Design review: a minibinder for a predicted DNA-binding protein from Halarsenatibacteraceae

The target, a predicted DNA-binding protein with a PD1-like DNA-binding motif (possibly one domain of it): MEYTQVERGRIYALRLEEGDELPETIEELAKMENISSALVLFLGGAEKGSQVVAGPESIEDSKIEPEVKKLPEISEAAGFGTIFPDEDDEPVLHLHAAFGHGEETITGCTRRGVPIWLTGEVIIMELLNHSASRQPDEESGFDLLNIH

The starting binder, 93 residues long: GELTIRVTLKIGDKEYVFEVTADSPKELGRMAYAYIRFIVKKYIYKRLKSNPEKREEFFQESSKLSPEEMLRIFLPDDPDANPTVTVEPLNKN

Co-folded model of the target and the binder:
């Protein structure tokens, strides 16, 4: 385990609308407001065809291959995530959500794109006074959170 | 210290005005670019409301394109899709 203390910065409340998408709209806001790190809470609607990364599809040669699922129907969603800077100091949102329609639920990462259906509500809490960032990890093939 | 610029983006008969504040010109430029990009994407999305197929294509491709490229590719026949950007420093002392 690695950890660091952080301080709370600015808090934003925003409404997402049709034309917005996860993670891009939130990352755009982070660039617009110069937010490098944050806690993000999300609830809202997700369009049919949204791409959800639902864990490993396969593990070969020490590489993890993600399974990507497309939402077959408009779905109700709730989730949370974190923003940390990448190696180029760009804010990157890693948000996981549960997507429900009828009796079906798909849970996973939104990094491949989730267009908003109708509306979404987001709270962003900026995190200050830390050196955490996402760094490439050759063994896993993922960008992992690095503290220090 | 802190620097502030006012940015005016005109697209057709619409005008969007915003201000960004940062400690360096490089940060100001990055913040302003992100704002312009966001506004242009919203503009294009609204202009494509009667063309769901193009809206879907726009979602898939826009992250790879500059604001000017987005307008040229997705609104090629729109005479109002010819933006101008004006930047005004507010910290001149």
């Amino acid at each position: 385990m690695e950890y660091t203390q952080v301080e709370r910065g600015r808090i934003y409340a925003l409404r997402l609308e049709e034309g917005d998408e996860l993670p891009e709209t939130i990352e755009e806001l982070a660039k617009m407001e110069n937010i490098s790190s944050a806690l993000v809470l999300f609830l809202g609607g997700a369009e049919k065809g949204s791409q959800v990364v639902a864990g490993p599809e396969s593990i070969e040669d020490s590489k993890i291959e993600p399974e990507v699922k497309k939402l077959p129907e408009i779905s109700e969603a709730a989730g949370f995530g974190t923003i940390f800077p990448d190696e180029d100091d760009e804010p990157v949102l890693h948000l996981h959500a549960a997507f429900g329609h009828g009796e079906e639920t798909i849970t996973g990462c939104t990094r491949r794109g989730v267009p908003i259906w109708l509306t979404g509500e987001v709270i962003i809490m900026e995190l200050l006074n830390h050196s955490a960032s996402r760094q490439p990890d050759e063994e896993s093939g993922f960008d992992l959170l690095n503290i220090h | 210290g802190e620097l502030t610029i006012r940015v005016t983006l005109k697209i057709g008969d619409k005008e969007y005005v915003f201000e960004v504040t940062a400690d360096s010109p490089k940060e100001l430029g990055r913040m302003a670019y992100a704002y312009i990009r966001f506004i242009v994407k919203k503009y294009i999305y609204k202009r494509l409301k009667s063309n769901p197929e193009k809206r879907e294509e726009f979602f898939q491709e826009s992250s790879k394109l500059s604001p000017e490229e987005m307008l040229r590719i997705f609104l090629p026949d729109d005479p109002d899709a010819n933006p101008t950007v004006t930047v005004e420093p507010l910290n001149k002392n």

The site on the target is mostly acidic. It includes a loop running from Glu17 through Gly19 to Glu21, with Pro115 nearby, and a helix carrying Glu24, Glu28, Lys31, Met32 and Glu33, followed by Asn34. The binder lays its first helix across this surface, and its second helix brings Phe59 to the loop.

All structures and outcomes here are computed, and none comes from an experiment. Each design is made from, and compared with, the template, meaning the best design so far.

Design 1. Lysine goes in place of the binder's Glu27, Ala34 and Tyr45, all on the first helix. Glu27 hydrogen-bonds to target Asn34, Ala34 rests on target Lys31 and Met32, and Tyr45 lies against target Glu18 and Gly19. The modelled interaction gets much weaker, and no reliable pose emerges. Added positive charge might seem to suit an acidic site, but these lysines probably sacrifice close fit, and one could end up beside the target's own Lys31.

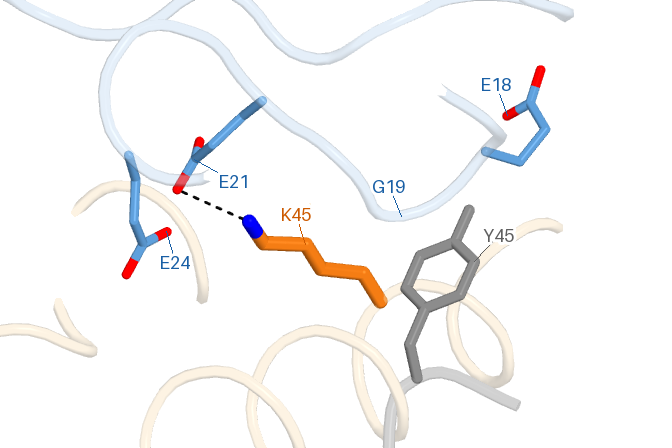
Lysine in place of binder Tyr45 near target Glu18, Gly19, Glu21 and Glu24, with the old side chain gray, the new one orange and target residues blue. Each close-up shows one of several predicted models, with close polar atoms joined by dashes; a bond that most other predictions lack is treated as absent in the text.

Design 2. The binder takes lysine in place of Tyr35 and tryptophan in place of Phe59. Tyr35 touches target Met32 and hydrogen-bonds to Glu33, while Phe59 contacts target Gly19, Glu21 and Pro115. Computed binding goes down sharply. The binder has no well-defined placement, so there are no new contacts to read. Lysine may cover Met32 poorly, or tryptophan may be too bulky for the loop.

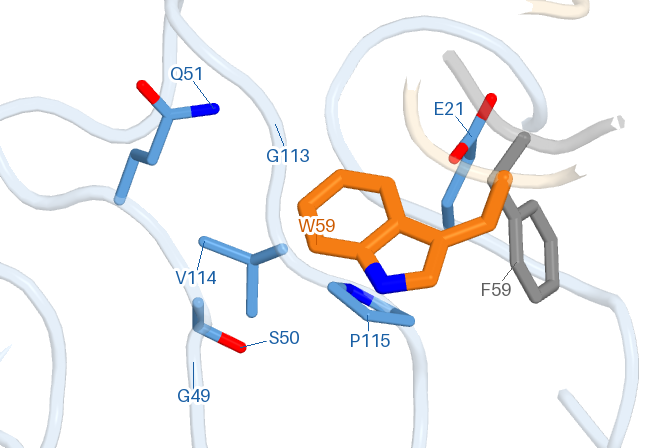
Tryptophan in place of binder Phe59, with target Glu21, Gln51 and Pro115 among the residues drawn.

Design 3. This design has arginine in place of Phe38, histidine in place of Phe59 and arginine in place of Ser62. Phe38 leans on target Met32, Phe59 sits by Gly19 and Pro115, and Ser62 only grazes target Glu24. The set is expected to hurt badly, and leaves the pose uncertain. Two hydrophobic rings give way to polar groups, which plausibly costs more than any attraction to the target's glutamates returns.

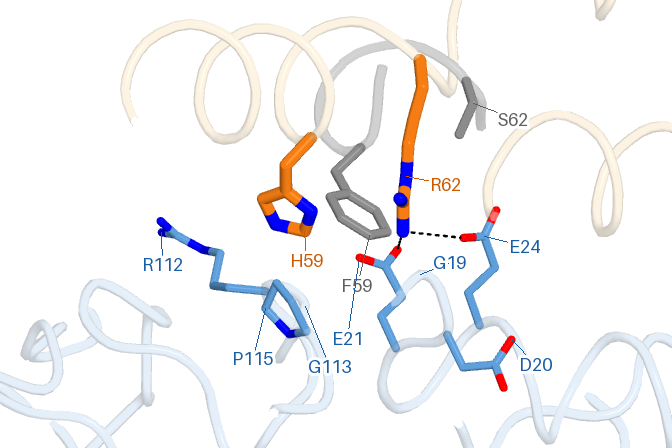
Histidine and arginine in place of binder Phe59 and Ser62, near target Gly19, Glu21, Glu24 and Pro115.

Design 4. Lysine in place of the binder's Tyr35, its contact with target Met32 and Glu33, comes with valine in place of Lys41 and aspartate in place of Lys42. Lys41 forms salt bridges with target Glu24 and Glu28, and Lys42 with Glu17 and Asp20. Predicted binding falls steeply, and the complex cannot be placed with confidence. Valine cannot pair with a carboxylate and aspartate should repel one, although the change at 35 may also contribute.

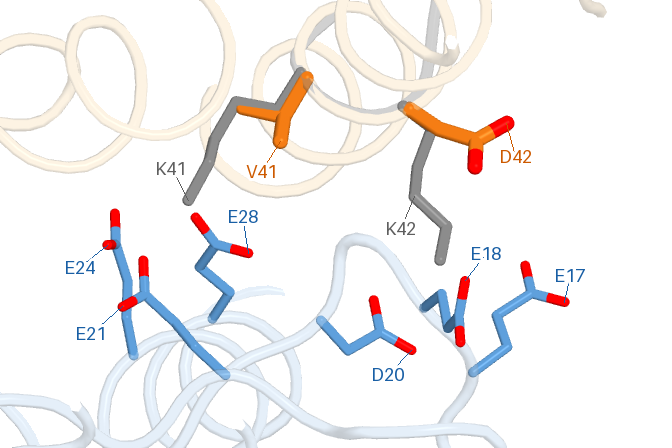
Valine and aspartate in place of binder Lys41 and Lys42, laid onto the earlier design's pose near target Glu17, Asp20, Glu24 and Glu28.

Design 5. Here leucine stands in place of Tyr35, which meets target Met32 and Glu33, and isoleucine in place of Phe59, which meets Gly19, Glu21 and Pro115. The modelled interaction is far weaker, with no trustworthy pose. Both replacements are hydrophobic, which suggests that this alone is not enough: at least one position may need a ring's flat shape or, at 35, the hydroxyl.

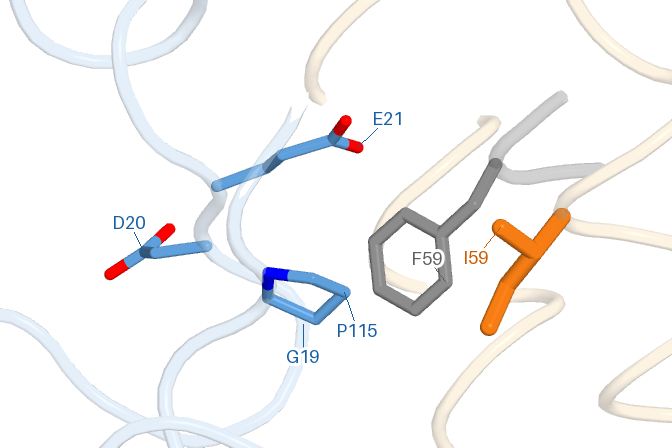
Isoleucine in place of binder Phe59, beside target Gly19, Asp20, Glu21 and Pro115.

Design 6. The changes are aspartate in place of Glu27, the hydrogen-bond partner of target Asn34, and leucine in place of Ala34, which sits against target Lys31 and Met32. Computed binding drops a long way, and the binder again finds no settled position. Aspartate may be too short to reach its partner, and leucine may push the helices apart. The two effects cannot be separated.

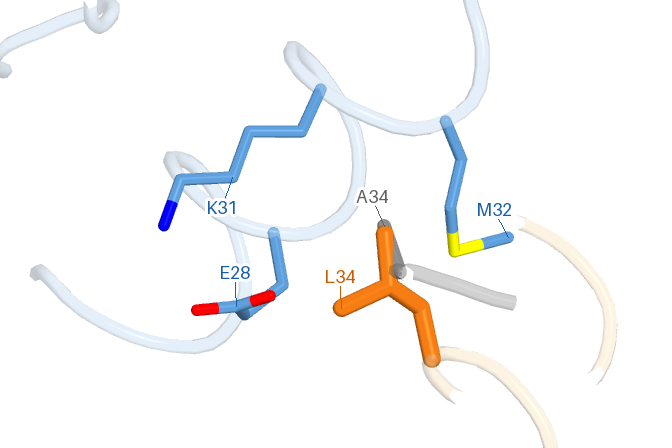
Leucine in place of binder Ala34, facing target Glu28, Lys31 and Met32.

Design 7. The binder receives phenylalanine in place of Tyr45, which lies on target Glu18 and Gly19, and isoleucine in place of Leu48, which has no lasting contact with the target. The modelled interaction gets stronger, and this design becomes the template. Phe45 keeps the same partners, and Ile48 stays off the interface. Elsewhere, binder Arg55 gains a salt bridge to target Glu47, while Lys42 loses its bridge to Asp20. The hydroxyl at 45 appears dispensable, though the gain cannot be assigned to either change.

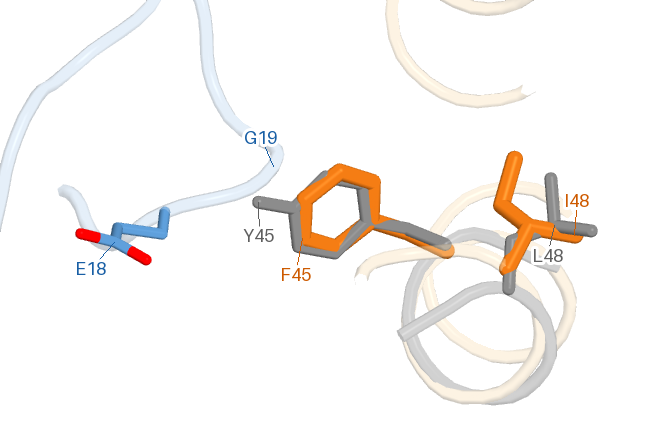
Phenylalanine and isoleucine in place of binder Tyr45 and Leu48, with target Glu18 and Gly19.

Design 8. The only change is tyrosine in place of Phe59, the second-helix ring that touches target Gly19, Glu21 and Pro115. Computed binding goes up, and Tyr59 is carried into the template. The ring still rests on Gly19 and Pro115, though no longer on Glu21, and there is a new hydrogen bond to the Gly19 backbone. Glycine leaves its main chain accessible, so the likely benefit is a polar anchor added without changing the ring's shape.

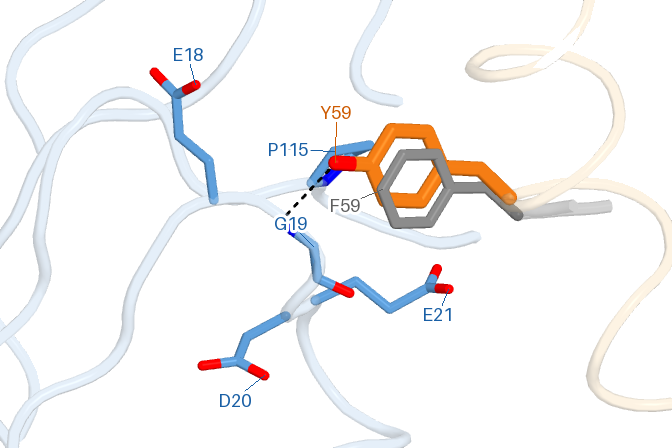
Tyrosine in place of binder Phe59, beside target Glu18 to Glu21 and Pro115.

Design 9. Threonine goes in place of the binder's Glu19, glutamine in place of Met31 and lysine in place of Tyr35. Glu19 is on a strand and makes no regular target contact. Met31 spans target Met32, Glu33 and Asn34, and Tyr35 in this template rests on Met32. Together they are expected to hurt considerably. Thr19 stays clear of the target and Lys35 still reaches Met32, but Gln31 only brushes target Lys31, Met32 and Asn34. Binder Glu27 also loses its hydrogen bond to Asn34. More polar side chains seem to loosen this end of the interface.

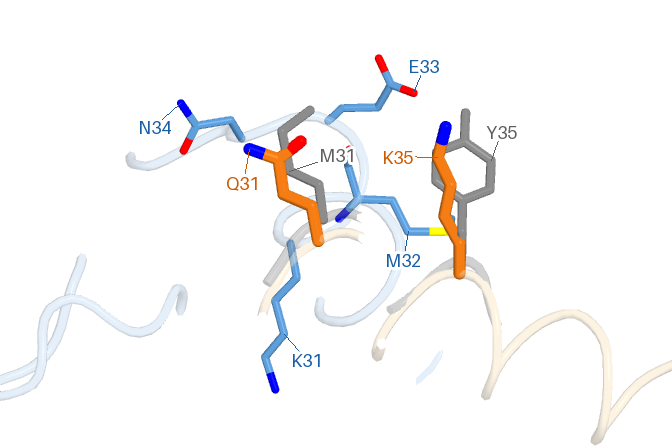
Glutamine and lysine in place of binder Met31 and Tyr35, opposite target Lys31, Met32, Glu33 and Asn34.

Design 10. Glutamine in place of Met31, which covers target Met32 to Asn34, is now paired with methionine in place of Tyr35, another neighbour of Met32. The modelled interaction weakens greatly. Both new side chains touch Met32, but Gln31 loses Glu33 and Asn34, and the bond from binder Glu27 to Asn34 disappears again. A new salt bridge from binder Lys41 to target Glu21 does not compensate. The repeated pattern casts suspicion on Gln31, though both designs also remove the ring at 35.

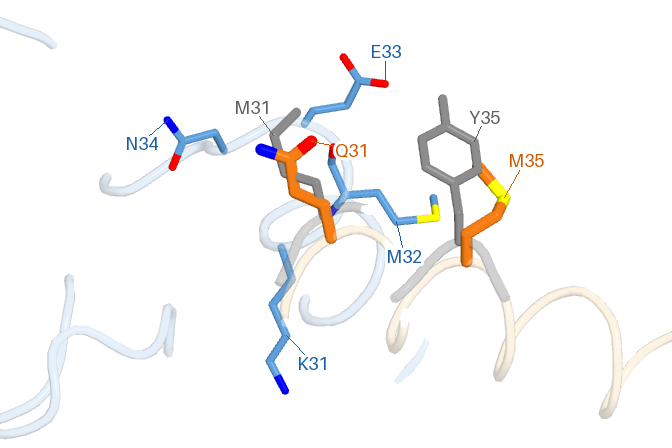
Glutamine and methionine in place of binder Met31 and Tyr35, opposite target Lys31 to Asn34.

Design 11. The binder takes threonine in place of Ser24 in a loop, valine in place of Ile44 in the first helix and leucine in place of Phe74 in the third. None of the old residues touches the target consistently. Computed binding goes up, and all three changes enter the template. The new residues also stay off the target, but binder Phe58 now settles against target Gly19. Altered packing within the binder may reposition the second helix, though the contacts do not show which change matters or how.

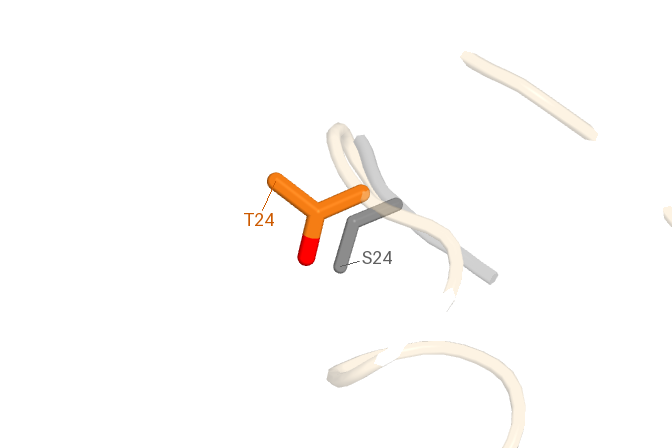
Threonine in place of binder Ser24, with no target residue close enough to be drawn.

Design 12. Methionine goes in place of Lys41, which pairs with target Glu24 and Glu28, and isoleucine in place of Tyr59, which bonds to Gly19 and touches Pro115. Predicted binding is much poorer, and no dependable pose remains. Methionine has roughly lysine's length without its charge, and isoleucine has neither ring nor hydroxyl, so anchors on both the target's helix and its loop are probably lost.

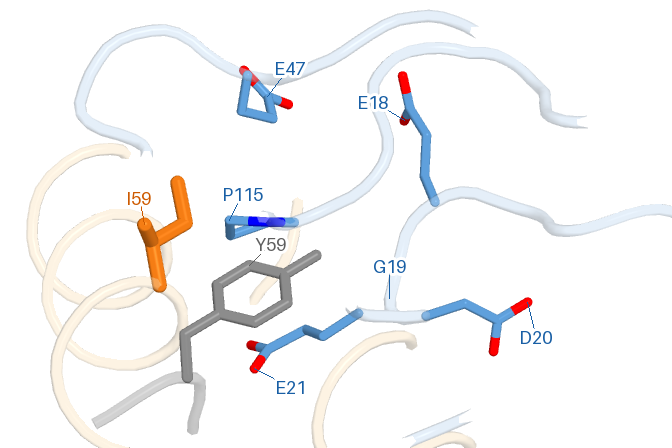
Isoleucine in place of binder Tyr59, near target Glu18 to Glu21, Glu47 and Pro115.

Design 13. This design has just glycine in place of Ala34, whose methyl group fits against target Lys31 and Met32. Computed binding goes down heavily. Gly34 hardly reaches Met32, and a new contact between binder Arg37 and target Glu28 does not offset the loss. Glycine probably leaves a gap and may also destabilize the helix. With the lysine and leucine of designs 1 and 6, this suggests a space sized for a small side chain.

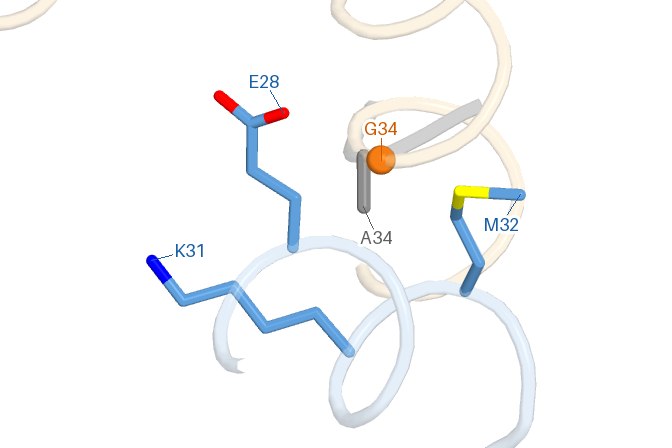
Glycine in place of binder Ala34, facing target Glu28, Lys31 and Met32.

Design 14. The changes are leucine in place of Met31, arginine in place of Phe45 and alanine in place of Ser63. Met31 lies along target Met32 to Asn34, Phe45 covers Glu18 and Gly19, and Ser63 lightly touches target Glu24. The modelled interaction gets far weaker and the pose becomes unreliable. Arginine, like lysine earlier, may be a poor substitute for a ring over Gly19, and branched leucine may lack methionine's reach.

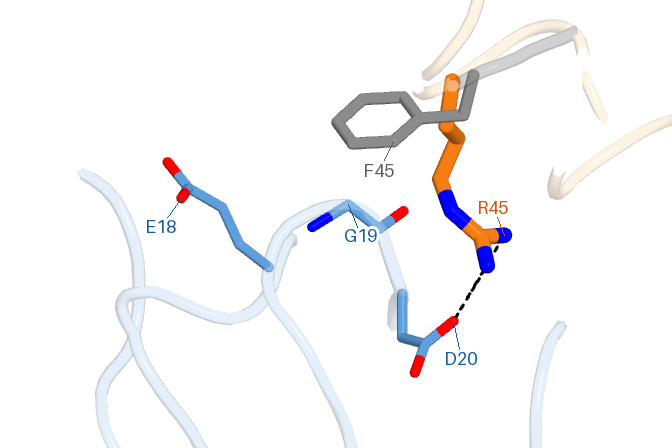
Arginine in place of binder Phe45, near target Glu18, Gly19 and Asp20.

Design 15. The binder carries lysine in place of Tyr35, leucine in place of Phe45 and glutamine in place of Tyr59. Tyr35 touches target Met32 and here bonds to Glu33, Phe45 rests on Glu18 and Gly19, and Tyr59 engages Gly19 and Pro115. The combination is expected to hurt severely, and yields no convincing placement. Removing three rings at once probably weakens packing at both ends of the site.

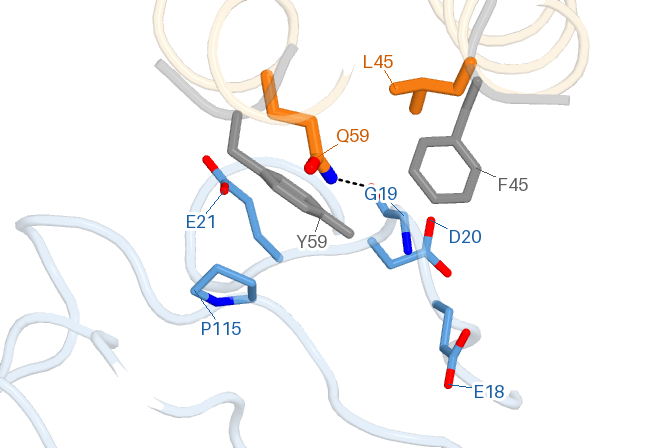
Leucine and glutamine in place of binder Phe45 and Tyr59, near target Glu18 to Glu21 and Pro115.

Design 16. Tyrosine goes in place of Phe58, a second-helix residue lying against target Gly19. Computed binding is essentially unchanged, and the template stays. Tyr58 keeps the same contact and gains no hydrogen bond to the target, which may explain why a hydroxyl adds nothing here when it does at 59.

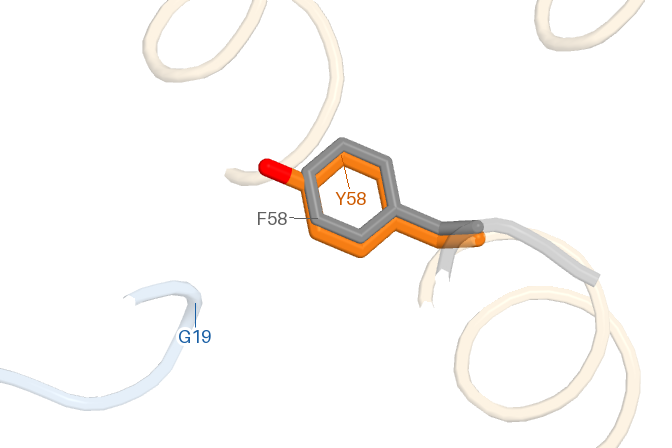
Tyrosine in place of binder Phe58, beside target Gly19.

The best overall is design 11, which carries Thr24, Val44, Phe45, Ile48, Tyr59 and Leu74. Its interface is modelled with confidence, and its predicted binding is far stronger than that of the starting binder.

Its sequence: GELTIRVTLKIGDKEYVFEVTADTPKELGRMAYAYIRFIVKKYVFKRIKSNPEKREEFYQESSKLSPEEMLRILLPDDPDANPTVTVEPLNKN

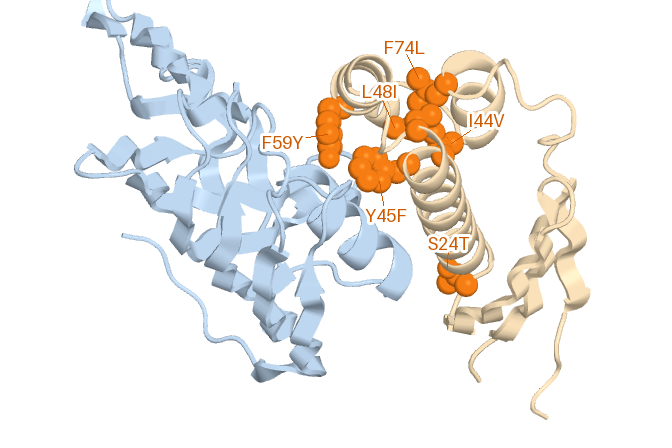
The whole final complex, with the target pale blue, the binder pale orange and side chains that differ from the start as orange spheres.

Against this target, the predictions favor close packing on two small patches, supported by positive charge. Around target Gly19 and Pro115 they favor aromatic rings on the binder: phenylalanine at 45, phenylalanine or tyrosine at 58, and tyrosine at 59 for its backbone hydrogen bond. Around target Met32 they favor keeping binder Met31, Ala34, Tyr35 and Phe38, with Glu27 reaching target Asn34.

The target's acidic residues are met by long basic side chains. In the best design, binder Arg37 and Lys41 pair with target Glu24 and Glu28, Lys42 with Glu17, and Arg55 with Glu18 and Glu47, while Arg30 bonds to the backbone of target Asp89.

The predictions disfavor trading the rings for charged or aliphatic residues, removing the positive charge at 41 and 42, replacing Met31, and making position 34 larger or smaller. Of these warnings, only glycine at 34 is tested alone, and the rest are inferred from combined changes. Conservative changes away from the interface can improve computed binding and are worth exploring.